# Exploring a nanobody's interface with a DUF3786 protein

The target is a DUF3786 domain-containing protein from Chloroflexota: MGLKDKKLVNLQEIEGAVSPHTRQIDMALKTRKEALEYVADVPKLAEFIGGKAESLGIGEDWAISKEIFPGVQVFFIFNRADDEFPSNLRVLFSGDRIKLMKGEDLAGFVILYVIHMLRYVRDSNPGKQLPEVCYRV

The starting binder is this nanobody: EVQLVESGGGLVKPGGSLRLSCAASGFTDDFYIDAWFRQAPGKEREFVSKIDDEVFQDYADSVKGRFTISRDNAKNSLYLQMNSLRAEDTAVYYCARRVGSRTRTLTIWGQGTLVTVSS

The site includes a target loop carrying Asp82, Glu84 and Phe85, a strand with Asn88 and Arg90, a helix with Asp26, Lys30 and Lys33, and a hydrophobic patch of Leu3, Ile58 and Leu92. The nanobody meets it with its framework and all three binding loops, CDR1 to CDR3.

All structures and binding effects here are computed, not measured in a laboratory. Each round mutates the reference, meaning the best binder so far. Numbering runs sequentially along each chain, without an antibody scheme, and residues are the binder's unless marked as the target's.

## Around the target's acidic loop

Round 1 puts arginine in place of Lys50 and glutamine in place of Arg98. Lys50 hydrogen-bonds to target Ser87 and Asn88, while Arg98 forms salt bridges with target Asp82 and Glu84 and lies against target Phe85. Predicted binding is weaker, and no reliable pose emerges. Losing the charge pairing is a plausible cause.

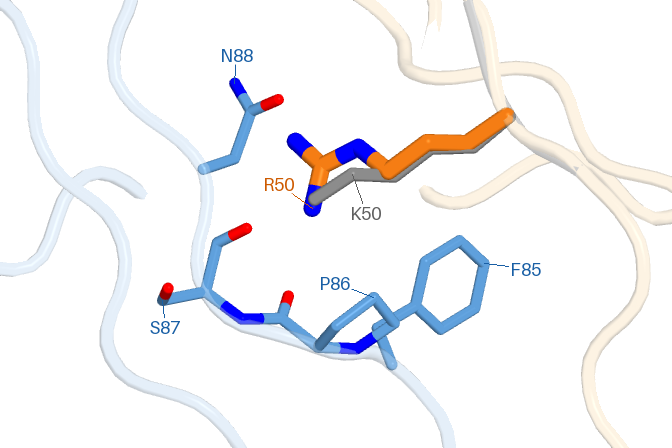
Arginine in place of Lys50, overlaid on the earlier pose near target Phe85 to Asn88, with the old side chain gray, the new orange and the target blue. In every panel, a dashed line is a polar contact in that particular model; the text goes by what most predictions agree on, which may be fewer bonds.

Round 2 tries isoleucine in place of both Phe31 and Arg98, threonine in place of Glu54 and tyrosine in place of Phe56. Phe31 covers the hydrophobic patch, Glu54 grazes target Gln12, and Phe56 rests between helix and strand. Computed binding goes down sharply, leaving the placement uncertain. Isoleucine cannot replace Arg98's salt bridges, which may contribute.

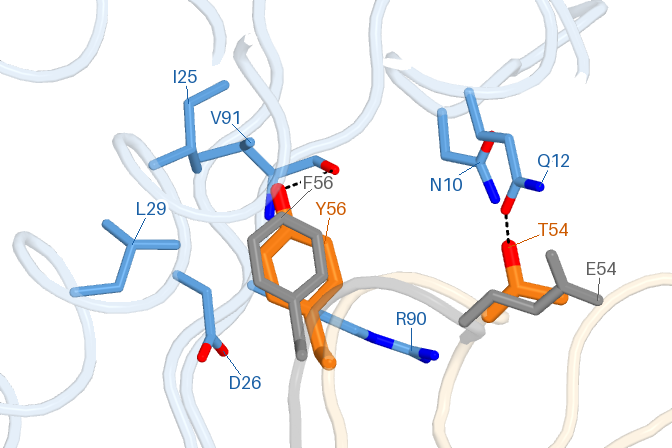
Tyrosine in place of Phe56 and threonine in place of Glu54, near target Gln12, Asp26 and Arg90.

Round 3 brings serine in place of Val55, leucine in place of Arg98 and phenylalanine in place of Thr105. Val55 touches target Thr22, and Thr105 skims target Gly59. The set is predicted to be strongly deleterious, with no dependable pose. A greasy side chain at 98 probably suits the acidic loop poorly.

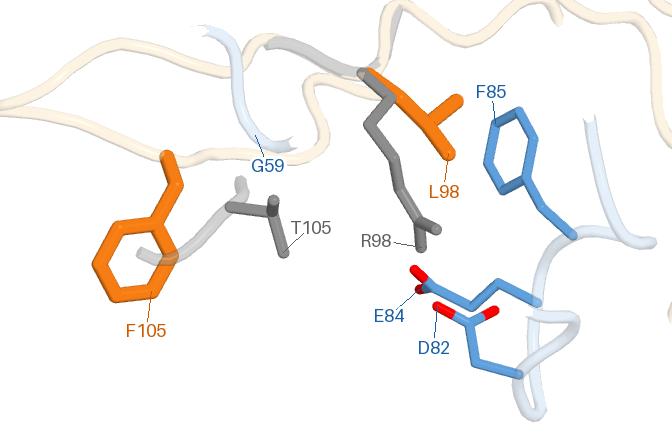
Phenylalanine in place of Thr105 and leucine in place of Arg98, overlaid on the earlier pose near target Gly59, Asp82 and Glu84.

## The hydrophobic patch and neighboring strand

Round 4 puts valine in place of Ile33, phenylalanine in place of Glu54 and lysine in place of Thr105. Ile33 leans on target Phe85; the other two hardly reach the target. Predicted binding is stronger, and this becomes the reference.

The pose shifts. Phe54 covers target Leu3, Ile58 and Leu92, and its backbone hydrogen-bonds to target Asn10. Lys105 pairs with target Asp61, while Val33 only brushes target Phe85. Burying the ring and adding a salt bridge could both help.

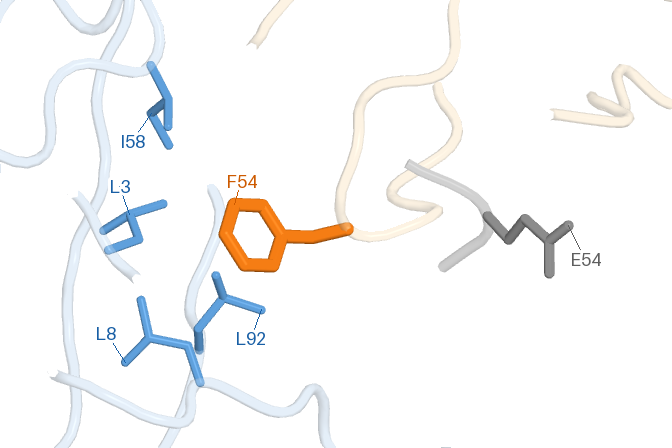
Phenylalanine in place of Glu54 near target Leu3, Leu8, Ile58 and Leu92, with the old binder overlaid on the new pose.

Round 5 tests tyrosine in place of both Phe31 and Phe56, threonine in place of Asp53 and valine in place of Gly100. Phe31 touches target Leu3 and Ile58, Phe56 meets target Asn88 and Arg90, and the others make little contact. The result is predicted to be about neutral, so the reference stays. Tyr31 hydrogen-bonds to target Arg90 and Tyr56 to target Asp26, while Val100 reaches target Ile58 and Gly59. Arg102 loses its hold on target Asp61, perhaps offsetting these gains.

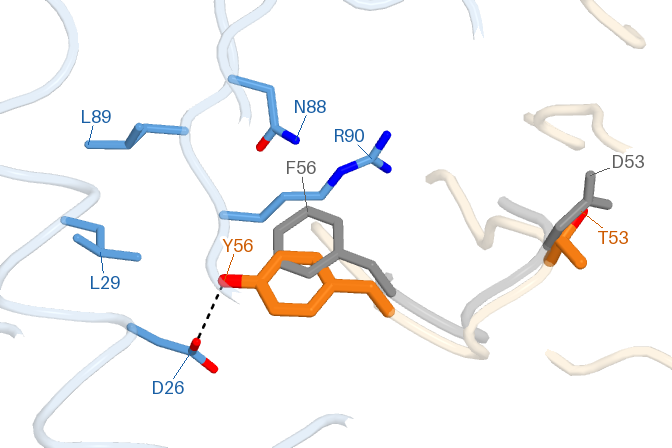
Tyrosine in place of Phe56 and threonine in place of Asp53, near target Asp26, Asn88 and Arg90.

Round 6 has alanine in place of Lys50, which lies against target Phe85 and Asn88, and isoleucine in place of Gln57, which has no lasting partner. The pair is computed to be favorable and is kept. Neither new residue steadily touches the target, so the contacts do not explain the gain.

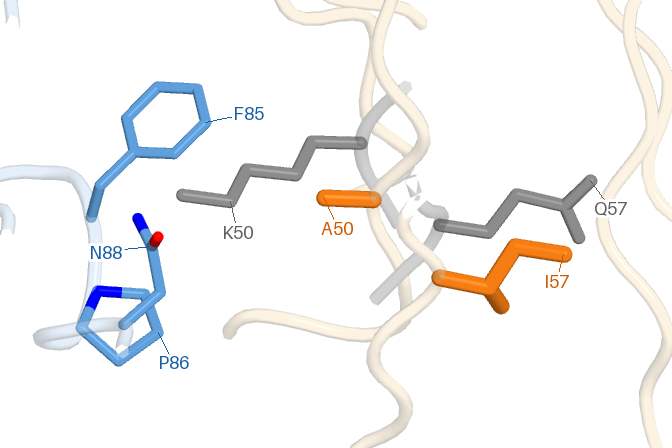
Alanine in place of Lys50 and isoleucine in place of Gln57, with target Phe85, Pro86 and Asn88.

Round 7 introduces isoleucine in place of Asp52, arginine in place of Phe54 and phenylalanine in place of Arg98. Asp52 pairs with target Arg90, Phe54 sits on the patch, and Arg98 holds the acidic loop. Predicted binding is far weaker, and the pose is unresolved. Removing salt bridges and bringing charge to a nonpolar surface are both likely costs.

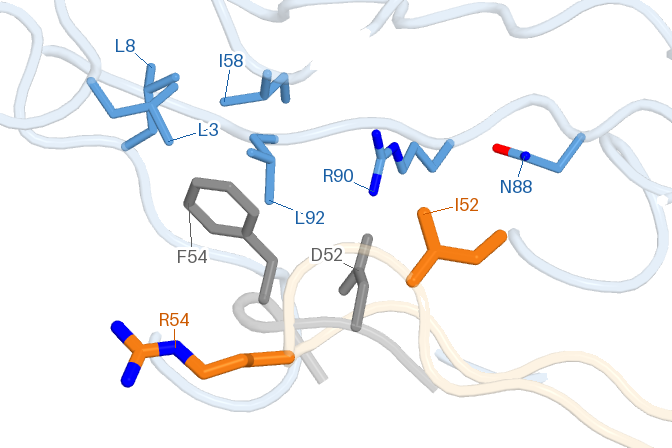
Arginine in place of Phe54 and isoleucine in place of Asp52, overlaid on the earlier pose near target Leu3, Arg90 and Leu92.

Round 8 combines tyrosine in place of Phe31, aspartate in place of both Val55 and Phe56, and valine in place of Gly100. Phe31 touches target Ile58 and Phe56 the strand; Val55 and Gly100 make only glancing contact. Computed binding goes up, giving a new reference.

Asp56 forms a salt bridge with target Lys30 and a hydrogen bond with target Asn88, despite the like charge of target Asp26 nearby. Tyr31 hydrogen-bonds to target Arg90, Val100 meets target Gly59, and Asp55 stays peripheral. Tyr31 and Val100 also appear in neutral round 5, hinting that the aspartates suit this largely basic surface, though the backgrounds differ.

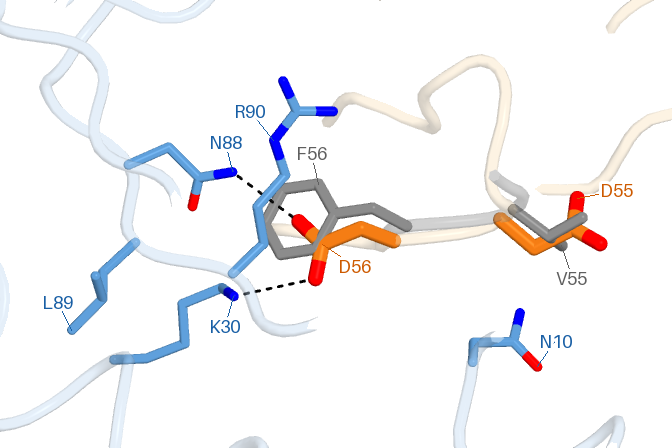
Aspartate in place of Phe56 and Val55, near target Asn10, Lys30, Asn88 and Arg90.

## CDR1 and its neighbors

Round 9 puts leucine in place of Tyr31, asparagine in place of Asp58 and tyrosine in place of Arg98. Tyr31 contacts target Ile58, Gly59 and Arg90, Asp58 pairs with target Lys33, and Arg98 with the acidic loop. The variant is far inferior by the score and cannot be placed reliably. Lost charge pairing at both helix and loop may be responsible.

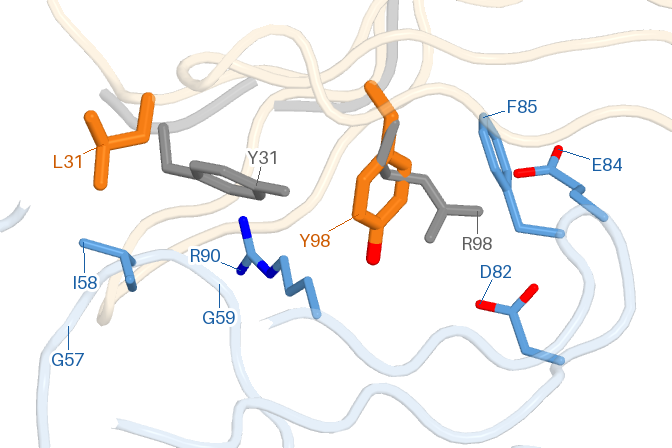
Leucine in place of Tyr31 and tyrosine in place of Arg98, overlaid on the earlier pose near target Ile58, Asp82 and Glu84.

Round 10 tries glutamine in place of Tyr31, threonine in place of Asp56, lysine in place of Arg98 and histidine in place of Arg102. The first three hold the contacts just described, while Arg102 has no steady partner. Predicted binding is much weaker. In a shifted pose, Gln31 retains only target Ile58, and Thr56 and His102 merely graze the surface. Lys98 pairs with target Asp82 but misses target Glu84, suggesting that its compact amine cannot match arginine's broad, forked tip.

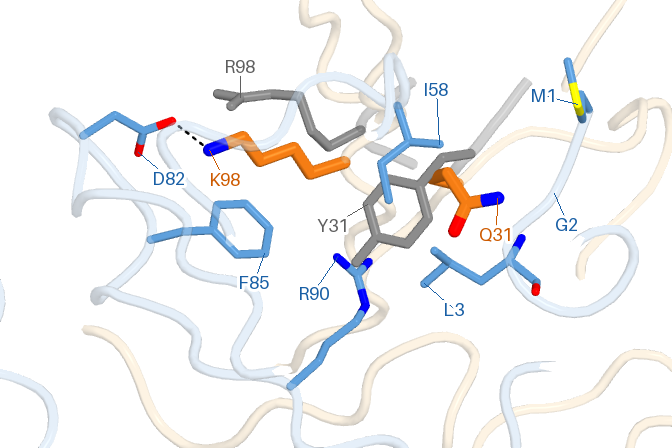
Glutamine in place of Tyr31 and lysine in place of Arg98, near target Ile58, Asp82 and Phe85.

Round 11 uses tryptophan in place of both Tyr31 and Phe54, alanine in place of Val33 and proline in place of Val100. The old rings share target Ile58, while the valines touch target Phe85 and Gly59 respectively. This is computed to be highly unfavorable, with no trustworthy pose. Larger rings might crowd the patch, or proline might distort CDR3.

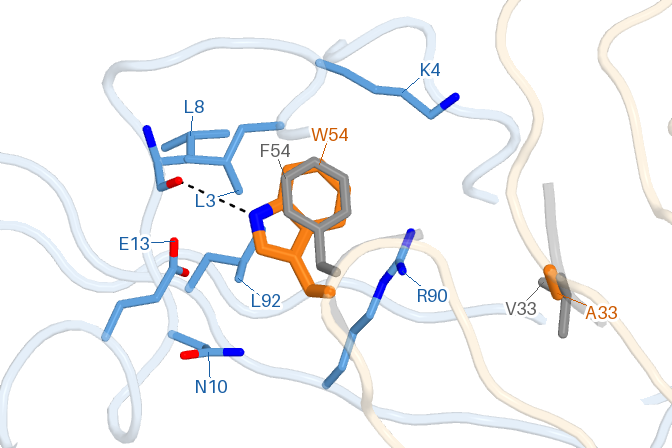
Tryptophan in place of Phe54 and alanine in place of Val33, with target Leu3, Leu8 and Leu92.

## Across CDR2 and CDR3

Round 12 sets lysine in place of Ala50, threonine in place of Asp53, arginine in place of Ser101 and valine in place of Leu106. None of the old residues has a stable target contact. The design is superior by the score and becomes the reference.

Of the new residues, only Lys50 even brushes the target. Elsewhere, Tyr31 and Phe54 reach target Leu3 and Phe47 meets target Phe85, while Tyr31 releases target Arg90. The benefit may be indirect; since removing Lys50 also accompanies a gain in round 6, lysine itself earns no clear credit.

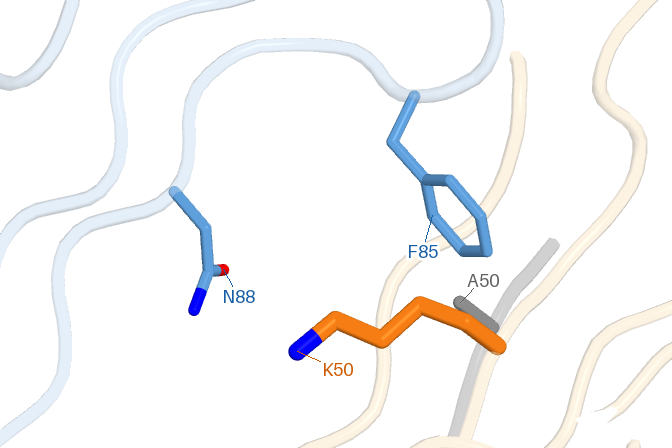
Lysine in place of Ala50, beside target Phe85 and Asn88.

Round 13 puts threonine in place of Asp30, glycine in place of Asp55 and serine in place of Asp56. Only Asp56 is firmly engaged, at target Asn88 and Arg90. Computed binding goes down. All three replacements make faint contact, and Ser56 lacks the hydrogen bond to target Asn88. That loss, or the reduced negative charge, could explain the decline.

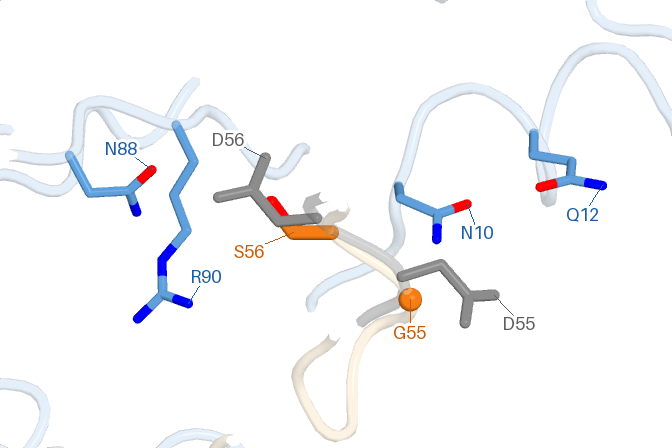
Serine in place of Asp56 and glycine in place of Asp55, near target Asn10, Asn88 and Arg90.

Round 14 tests histidine in place of Tyr31, glutamate in place of Asp52, tyrosine in place of Phe54 and phenylalanine in place of Arg98. The old rings cover the patch, Asp52 pairs with target Arg90, and Arg98 with the acidic loop. The set is predicted to be severely deleterious, and its pose is uncertain. Losing Arg98 is again a suspect, as are more polar rings on the patch.

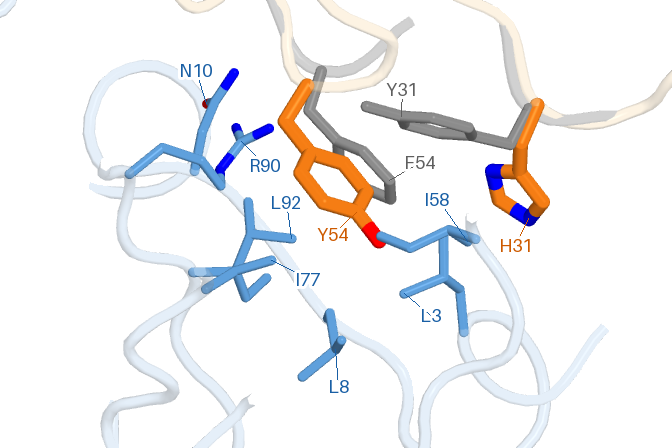
Tyrosine in place of Phe54 and histidine in place of Tyr31, overlaid on the earlier pose near target Leu3, Ile58 and Leu92.

Round 15 has valine in place of Ala35, which abuts target Phe85, and glutamine in place of Phe54, which nestles among target Leu3, Leu8 and Leu92. Predicted binding is far weaker, with no settled pose. Glutamine probably sacrifices hydrophobic packing, but the starting design docks with polar Glu54, so crowding by Val35 may matter too.

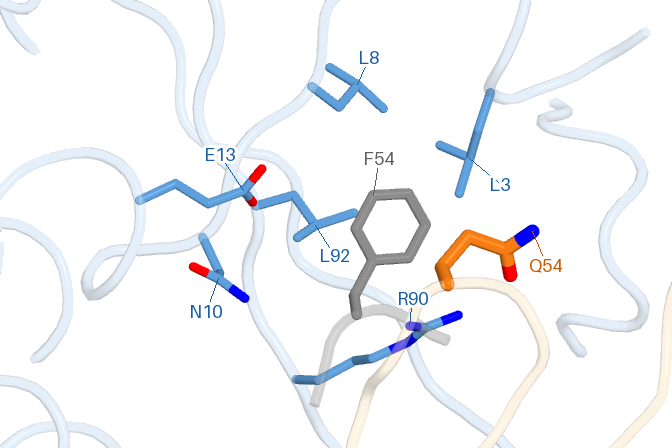
Glutamine in place of Phe54, near target Leu3, Leu8 and Leu92.

Round 16 pairs asparagine in place of Asp58, which touches target Lys30, with lysine in place of Arg98 at the acidic loop. The change is computed to be unfavorable. Asn58 just skims target Asn88, and Lys98 lies on target Phe85 without either salt bridge. As in round 10, positive charge alone seems insufficient at 98.

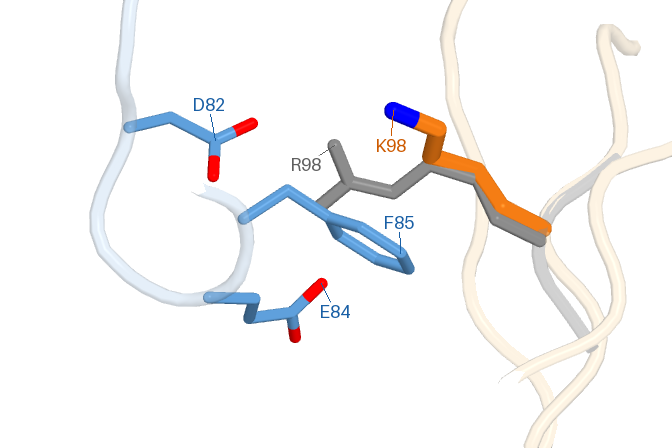
Lysine in place of Arg98, beside target Asp82, Glu84 and Phe85.

Round 17 puts glycine in place of both Arg102 and Thr103, neither steadily engaged, and valine in place of Lys105, which hydrogen-bonds to the backbone of target Gly59. Computed binding is essentially unchanged, and the reference stays. Val105 loses that bond while Asp56 gains a salt bridge with target Arg90. Either this stretch contributes little or the effects cancel.

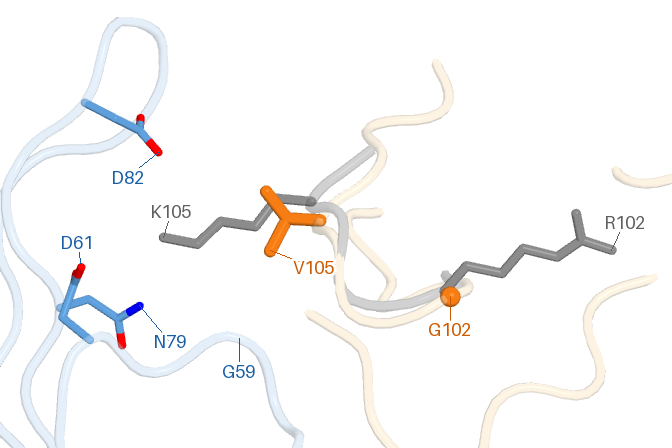
Valine in place of Lys105 and glycine in place of Arg102, near target Gly59, Asp61 and Asn79.

## The whole interface

The best design is the round 12 reference, which also carries the surviving mutations from rounds 4, 6 and 8. Its interface is confidently modelled, and its predicted binding is far stronger than at the start.

Its sequence is: EVQLVESGGGLVKPGGSLRLSCAASGFTDDYYVDAWFRQAPGKEREFVSKIDTFDDIDYADSVKGRFTISRDNAKNSLYLQMNSLRAEDTAVYYCARRVVRRTRKVTIWGQGTLVTVSS

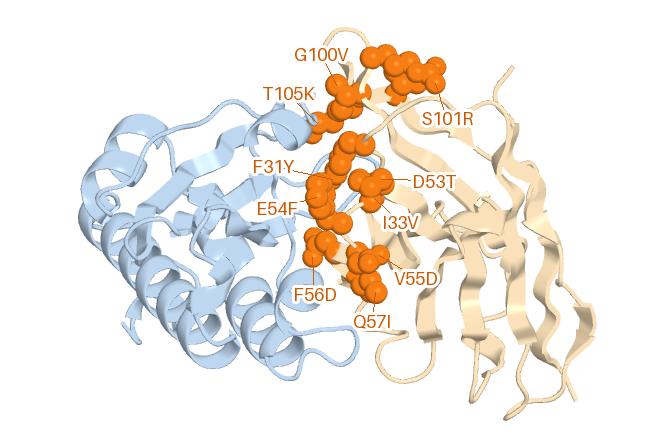
The final complex, with the target pale blue, the binder pale orange and side chains that differ from the start as orange spheres.

Because mutations always come in groups, individual preferences remain inferences. The predictions most consistently favor arginine at 98, bridging target Asp82 and Glu84. Around it, Val33, Ala35, Phe37 and Phe47 give target Phe85 a nonpolar cradle, while Thr107 and Trp109 meet target Glu84.

At the hydrophobic patch, they favor phenylalanine at 54, supported by tyrosine or phenylalanine at 31 and a small nonpolar residue such as valine at 100. Facing target Lys30, Asn88 and Arg90, they favor aspartates at 52, 56 and 58. Binder positions 102, 103 and 105 appear more tolerant.

The predictions argue against replacing Arg98, even with lysine, against making position 54 polar or bulkier, and against stripping the acids from CDR2. Enlarging Ala35 also looks risky.